# Designing a minibinder for a Piscirickettsia death-on-curing toxin

The target is a type II toxin-antitoxin system death-on-curing family toxin from Piscirickettsia.

Target sequence: MIWINKLIVLQAHDTMIMQFGGSYGIRDEGLLESALIQPQQAFHYKEPKPDLYDLAAKYAYHLVKNHAFIDGNKRTALSTCLAFLEINGINTNYKEPALFYAIKELAASTITEFEFSSFLKAKNSTN

Starting binder: MSEEEKERLAKQYQKKINELQKEIDYIRKNRSKKSDKEKEIKDKDIEQVLLLIKIMLQVFLRSL

Co-folded model of the target and the binder:
Amino acid sequence: MIWINKLIVLQAHDTMIMQFGGSYGIRDEGLLESALIQPQQAFHYKEPKPDLYDLAAKYAYHLVKNHAFIDGNKRTALSTCLAFLEINGINTNYKEPALFYAIKELAASTITEFEFSSFLKAKNSTN
Amino acid sequence: MSEEEKERLAKQYQKKINELQKEIDYIRKNRSKKSDKEKEIKDKDIEQVLLLIKIMLQVFLRSL
């Protein structure tokens, strides 16, 4: 199992802000660290073991809820979620409008982490 | 991780990086300035997510 770490997320976020504009910076590095450890802790301690889609959804959930960046929290959450699936061998093919709708609903708490995981699993056209 | 598994992952990461770059290039080439403000904003959001995924995969590819 390959995990997303803080340095990779920070590098990607900084590059995004450089190319597209927005406000650089992190509101709370501790909140970023807390979000990024949740999938690894769940994998090691939960029964039954969460699958890759459950772990990817946990990245997205805690990144949007912890809101560690000044800007780009939803985009960072989506990208980290999908990158996690890819680095662990799941080829992803999603309709981007549906992904953006789902992450907005997750951020607004109108869908749950479990519902977001189910969406990721059901809507990956490479399944 | 075996060398065979590393090579398989490296090929998979590179293939996805190339696909993401092609999609980014398509969005950039076909971006219609001032014809649809809502579509332009949505395309920028999509482009940014694709770029973020590409950057993360490039870091992991180098670490193999």

All structures and binding effects here are computed predictions, not measurements.

## M56→E + L57→F + V59→I

Is this mutant likely to be stickier than the starting binder? No, likely far less sticky. The binder's M56 sat against the target's I8, V9, A12, T80 and A83, and the mutant has no reliable pose. Burying a charge in that largely nonpolar pocket is a plausible cause, though the other substitutions may contribute.

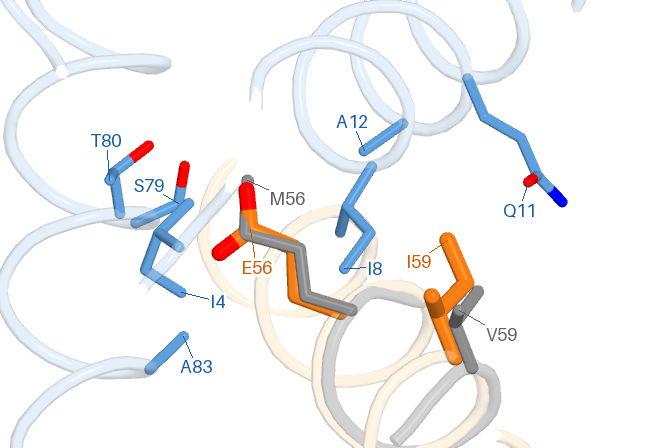
M56→E and V59→I on the earlier pose near target I8, A12 and A83, with old side chains gray, new ones orange and target residues blue. Each close-up shows one of several predicted models, with close polar atoms joined by dashes; the description keeps to bonds found in a majority of the models.

## M1→Y + E47→F + M56→N

Is this mutant predicted to bind more strongly or more weakly? Much more weakly. Again no dependable pose emerges. Asparagine is neutral, but probably too short and polar to replace M56 in its pocket. The starting binder remains the running best.

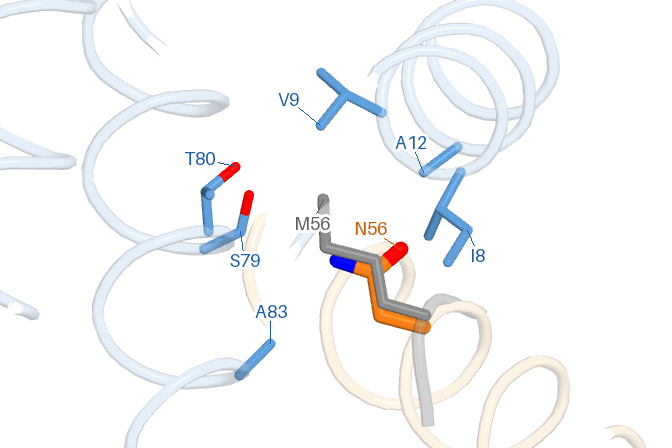
M56→N on the earlier pose near target I8, V9, A12 and A83.

## Q48→D + L51→I

What is this pair likely to do to binding? Likely enhance it, making this the running best. The pose shifts: D48 gives up glutamine's hydrogen bond to target R75 and lies against F20 and F100, while I51 touches target Q19 as well as F20. The binder's K16 gains a hydrogen bond to target N91. The benefit may come from this overall reseating.

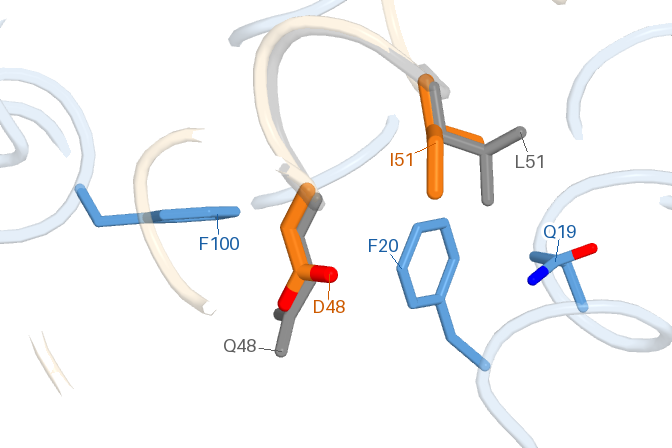
Q48→D and L51→I near target Q19, F20 and F100, with the old binder laid onto the new pose.

## K16→R + K42→R + D48→P

Do this mutant and the running best bind about equally? No, the mutant is predicted to bind worse. R16 keeps the salt bridge to target E86 but loses the hydrogen bond to N91, and R42 still touches target P97. P48 trades target F100 for R75 as the pose moves. Either the lost bond or the repositioning could be responsible.

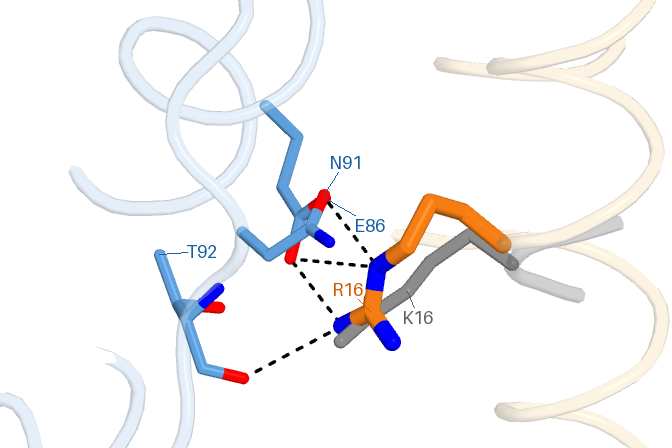
K16→R beside target E86, N91 and T92.

## Y13→W + D45→R + M56→F

Would these substitutions impair recognition of the target? Yes, the prediction is that they would. W13 adds a contact with target I2, and F56 reaches more of the pocket than methionine does. However, R45 brings a positive charge near target K104, and the binder's V49 loses target L99. Repulsion or crowding may outweigh the extra packing.

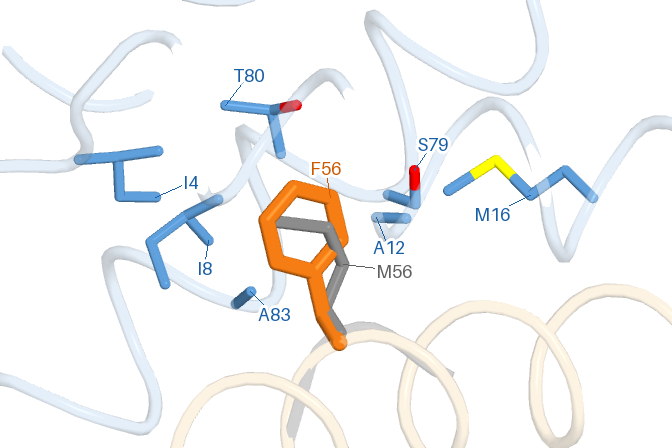
M56→F among target I4, I8, A12, M16 and A83.

## L9→I + L57→K + V59→I

Is this mutant likely to be stickier? No, likely far less sticky, and it has no trustworthy pose. L9 touched target I2, L57 only grazed the target, and V59 met target I8, Q11 and A12. These contacts do not explain so large a drop, although V59→I also appears in the first mutant.

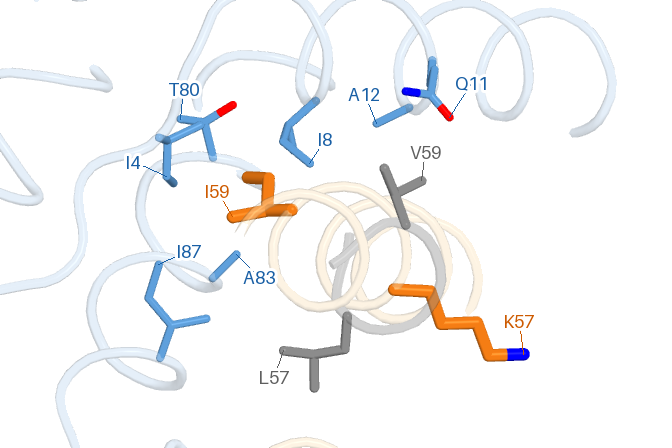
V59→I and L57→K on the earlier pose near target I8, A12, A83 and I87.

## L52→V + F60→Y

Is this mutant a stronger or weaker binder than the running best? Far weaker, by prediction. Y60 adds hydrogen bonds to the target backbone at W3 and N5, but V52 loses leucine's contacts with target F20, R75 and F100. Valine's branched shape may suit this central site poorly.

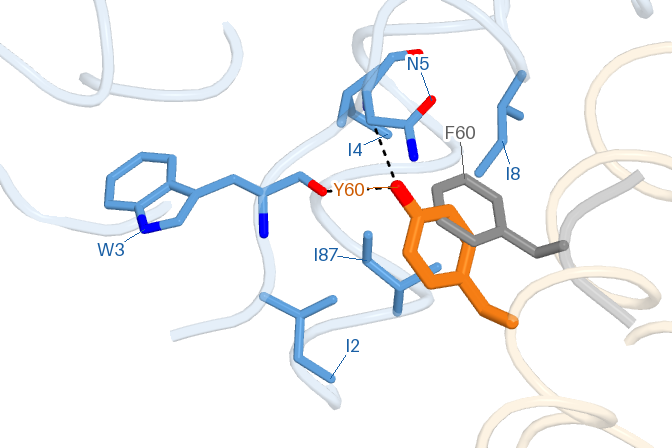
F60→Y beside target I2, W3, I4, N5, I8 and I87.

## L9→R + V49→I + L52→P

What are these substitutions likely to do to binding? Likely enhance it, and all three enter the running best. R9 still touches target I2, while I49 keeps target L99 and swaps F100 for L78. P52 retains target M16, F20 and R75, and the binder's K42 gains a salt bridge to target E96. Proline usually strains a helix, but here a compact ring or slight bend may help it seat. No substitution can be credited alone.

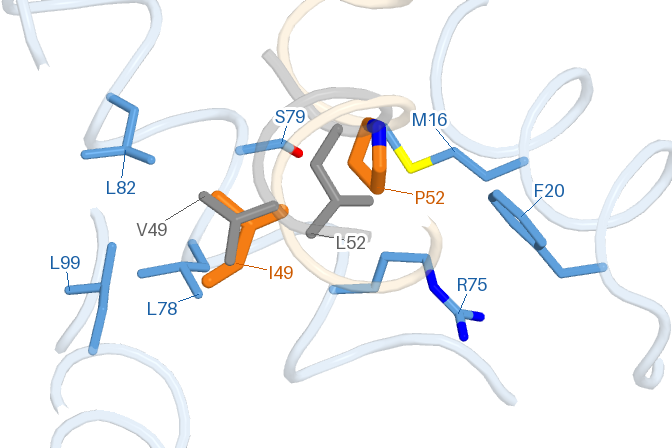
L52→P and V49→I near target M16, F20, R75, L78 and L99.

## E47→D + I55→N + S63→L

Are this mutant and the running best about equal in binding? No, the mutant is predicted to be far worse. D47 preserves the old contacts, and L63 hardly reaches the target. N55 hydrogen-bonds to target Q19 but gives up isoleucine's packing against A12 and M16, probably a poor exchange. The salt bridge to target E96 also disappears.

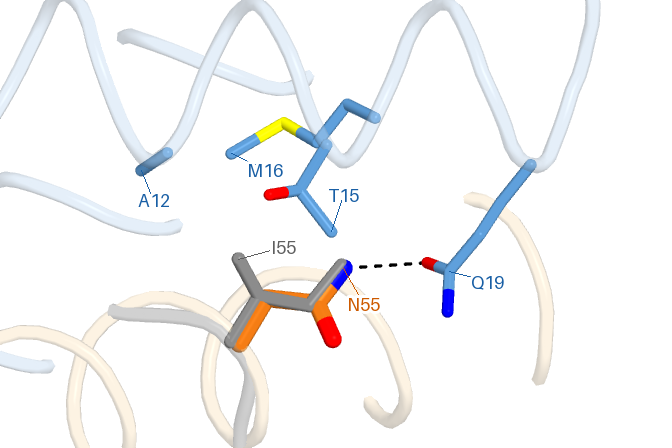
I55→N beside target A12, T15, M16 and Q19.

## R9→K + K42→L + F60→Y

Would this set impair recognition? No, predicted recognition stays steady, and the running best is retained. K9 and Y60 keep their predecessors' contacts, while L42 loses the salt bridge to target E96, which therefore seems dispensable. Tolerance of Y60 here points toward L52→V as the earlier problem, though the backgrounds differ.

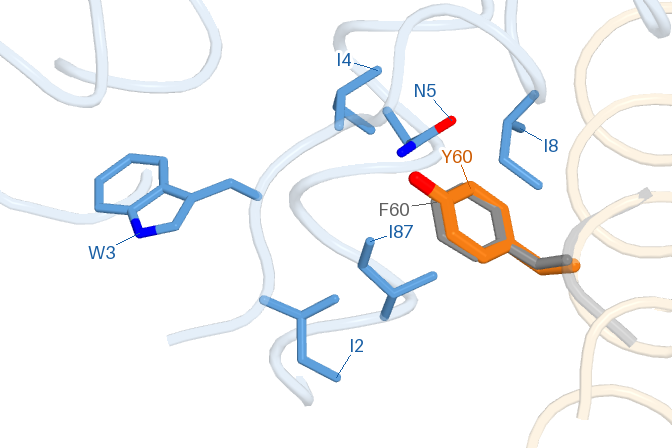
F60→Y near target I4, I8 and I87.

## E19→K + I55→Y

Is this pair likely to make the binder stickier? No, likely less sticky. Position 19 only brushes the target with either side chain. Y55 hydrogen-bonds to target Q11 but loses M16, and the pose shifts. As with asparagine, a new polar bond does not seem to replace isoleucine's nonpolar fit.

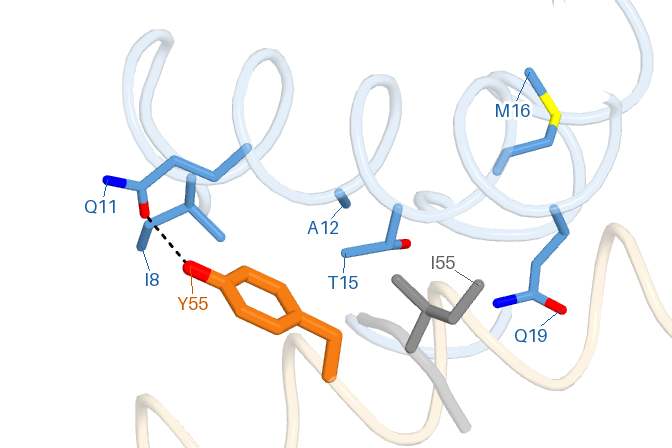
I55→Y near target Q11, A12, T15 and M16.

## I51→S + P52→F + I55→Q

Is this mutant expected to bind more strongly or more weakly? Much more weakly. S51 still touches target F20, but F52 leaves F20 and R75 for target A12, H13, T76 and S79. Q55 keeps only target T15. A bulky ring may displace the helix, while the two polar replacements probably weaken its nonpolar face.

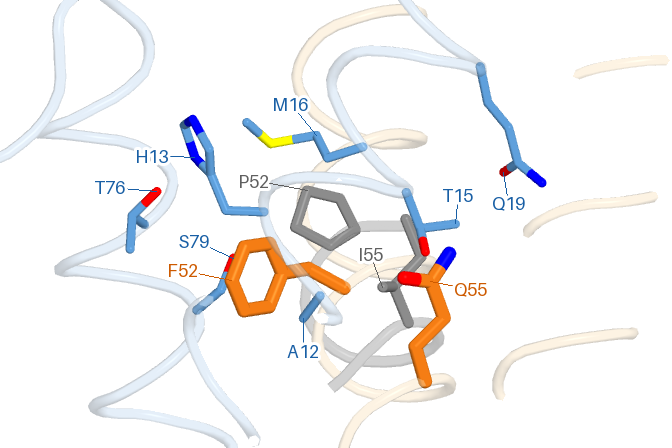
P52→F and I55→Q near target A12, H13, T15, M16 and S79.

## M56→I + F60→I

What is this pair likely to do to binding? Likely nothing, so it is not carried forward. I56 loses target I4 and M16 but gains I8 and keeps A12, S79, T80 and A83. I60 still meets target I8 and I87. Both sites appear to accept another nonpolar shape.

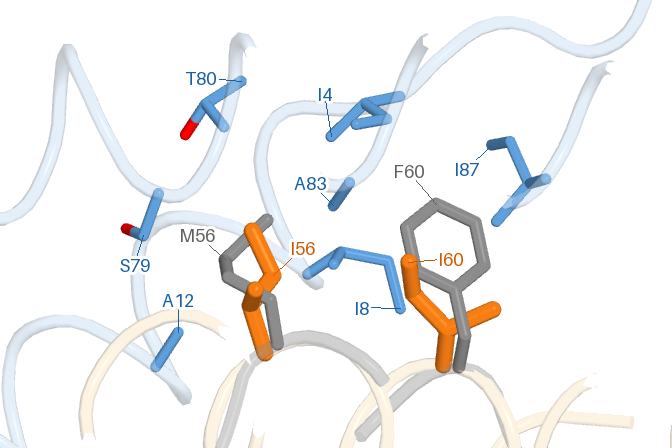
M56→I and F60→I near target I8, A12, A83 and I87.

## Q12→E + F60→G

Does this mutant bind about as well as the running best? No, it is predicted to bind far worse. E12 loses glutamine's hydrogen bond to the backbone of target E86. G60 has no side chain to cover target I4, I8 and I87. Stripping that patch probably matters, and glycine may also loosen the helix.

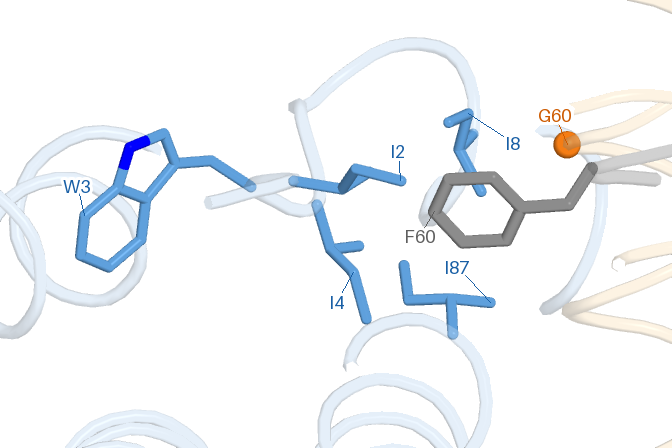
F60→G beside target I4, I8 and I87.

## E47→R + I51→L + V59→L

Would these substitutions impair recognition? No, it is expected to hold steady, leaving the running best in place. L51 still meets target F20, and L59 keeps target I8, Q11 and A12. R47 brings like charge near target R75 but retains its hydrogen bond to that residue. The bond uses the binder's backbone, which may explain why a charge reversal is tolerated.

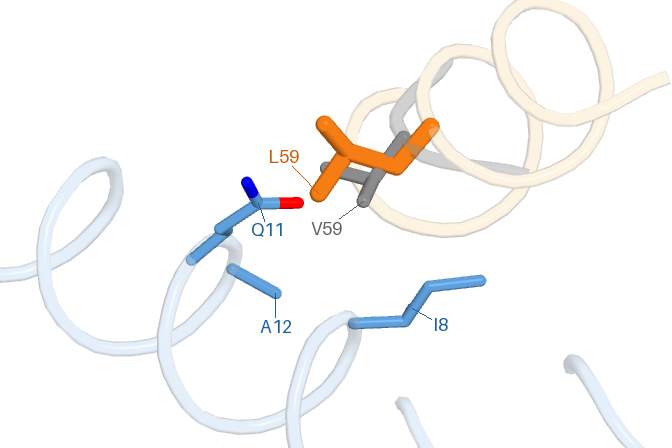
V59→L beside target I8, Q11 and A12.

## I53→G + M56→I

Is this mutant likely to be stickier? No, likely far less sticky. I53 rested on target L82 and A83, whereas G53 only skims target S79. I56 makes the same contacts as in the tolerated M56→I + F60→I mutant, so glycine is the likelier cause, through lost packing or a floppier helix.

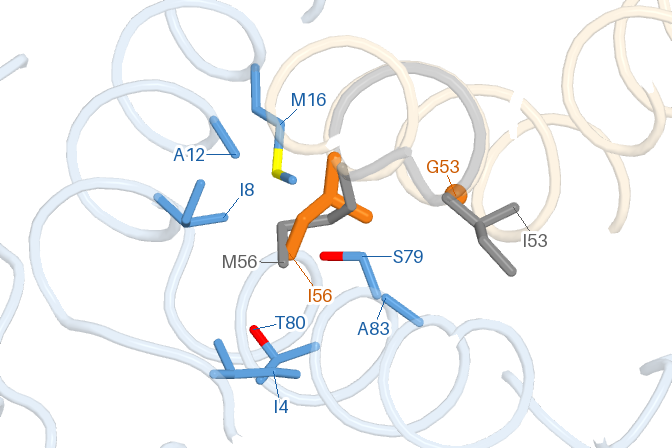
M56→I and I53→G near target A12, S79, T80 and A83.

## K16→N + I49→Y

Is this mutant stronger or weaker than the running best? Its predicted binding is far weaker. N16 hydrogen-bonds to target E86 but loses lysine's salt bridge and its bonds to N91 and T92. Y49 leaves target L99 and extends toward L82, Y94 and E96. The broken polar network and the larger ring could both contribute.

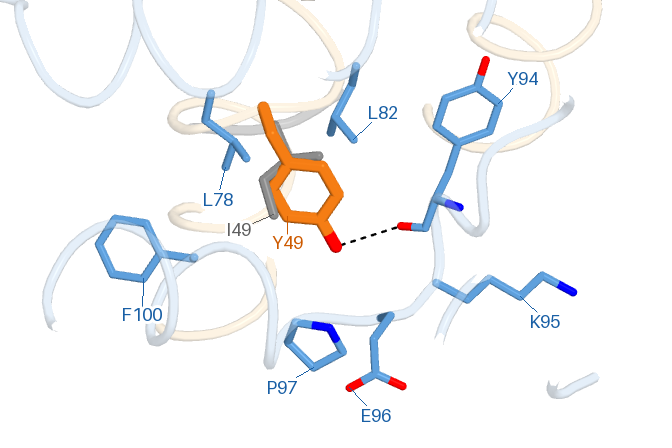
I49→Y near target L78, L82, Y94 and E96.

## R9→L + K42→R + F60→L

What are these substitutions likely to do to binding? Likely nothing, and they are not kept. L9 still touches target I2, and R42 exchanges the salt bridge to target E96 for a hydrogen bond to the backbone of K95. L60 keeps only target I8, suggesting that partial nonpolar cover is enough here.

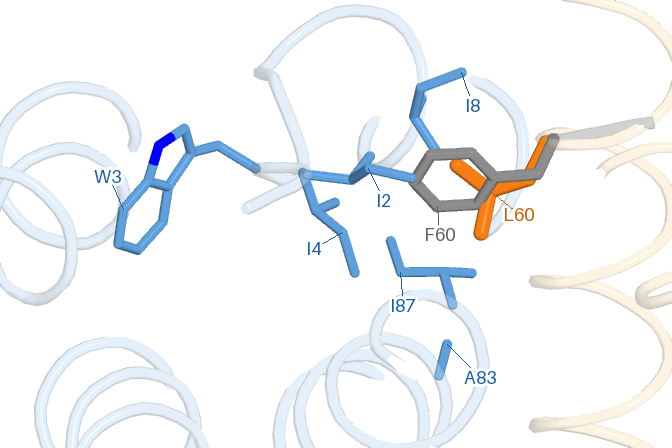
F60→L near target I4, I8 and I87.

## What the predictions favor

The best design carries L9→R + Q48→D + V49→I + L51→I + L52→P. It has a confidently modelled interface and is predicted to bind far better than the starting binder.

Final binder: MSEEEKERRAKQYQKKINELQKEIDYIRKNRSKKSDKEKEIKDKDIEDILIPIKIMLQVFLRSL

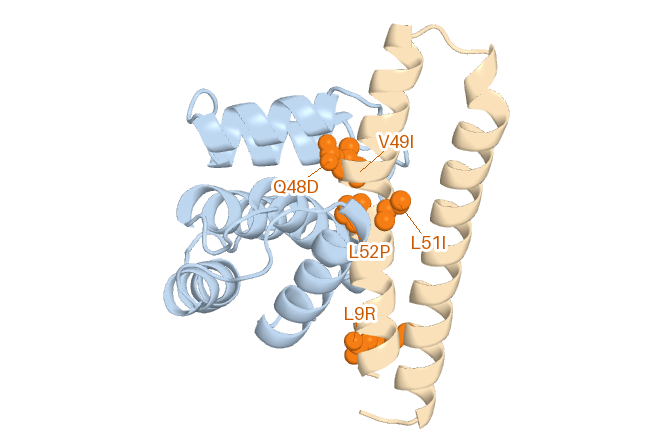
The final complex, with the target pale blue, the binder pale orange and side chains that differ from the start as orange spheres.

Because substitutions come in groups, preferences at single positions are inferences. The predictions favor a nonpolar face on the binder's second helix. Isoleucine at 49 meets target L78 and L99, at 53 meets L82 and A83, and at 55 meets A12, T15 and M16. Position 56 suits methionine or isoleucine in the pocket around target A12, T80 and A83.

Proline at 52 and isoleucine or leucine at 51 cover target F20. Near target I8, position 59 accepts valine or leucine, and position 60 accepts phenylalanine, tyrosine, isoleucine or leucine.

Polar contacts flank this face. The binder's K16 engages target E86, N91 and T92, its Q12 bonds to the backbone of E86, and its D48 pairs with target R75 in the final model. Binder positions 9, 42 and 47 appear more forgiving.

The predictions argue against small polar or charged side chains at 55 and 56, glycine at 53 or 60, and replacing K16. They also discourage aromatic rings at 49, 52, 55 and 56, and valine at 52. A new hydrogen bond does not appear to repay the loss of central packing.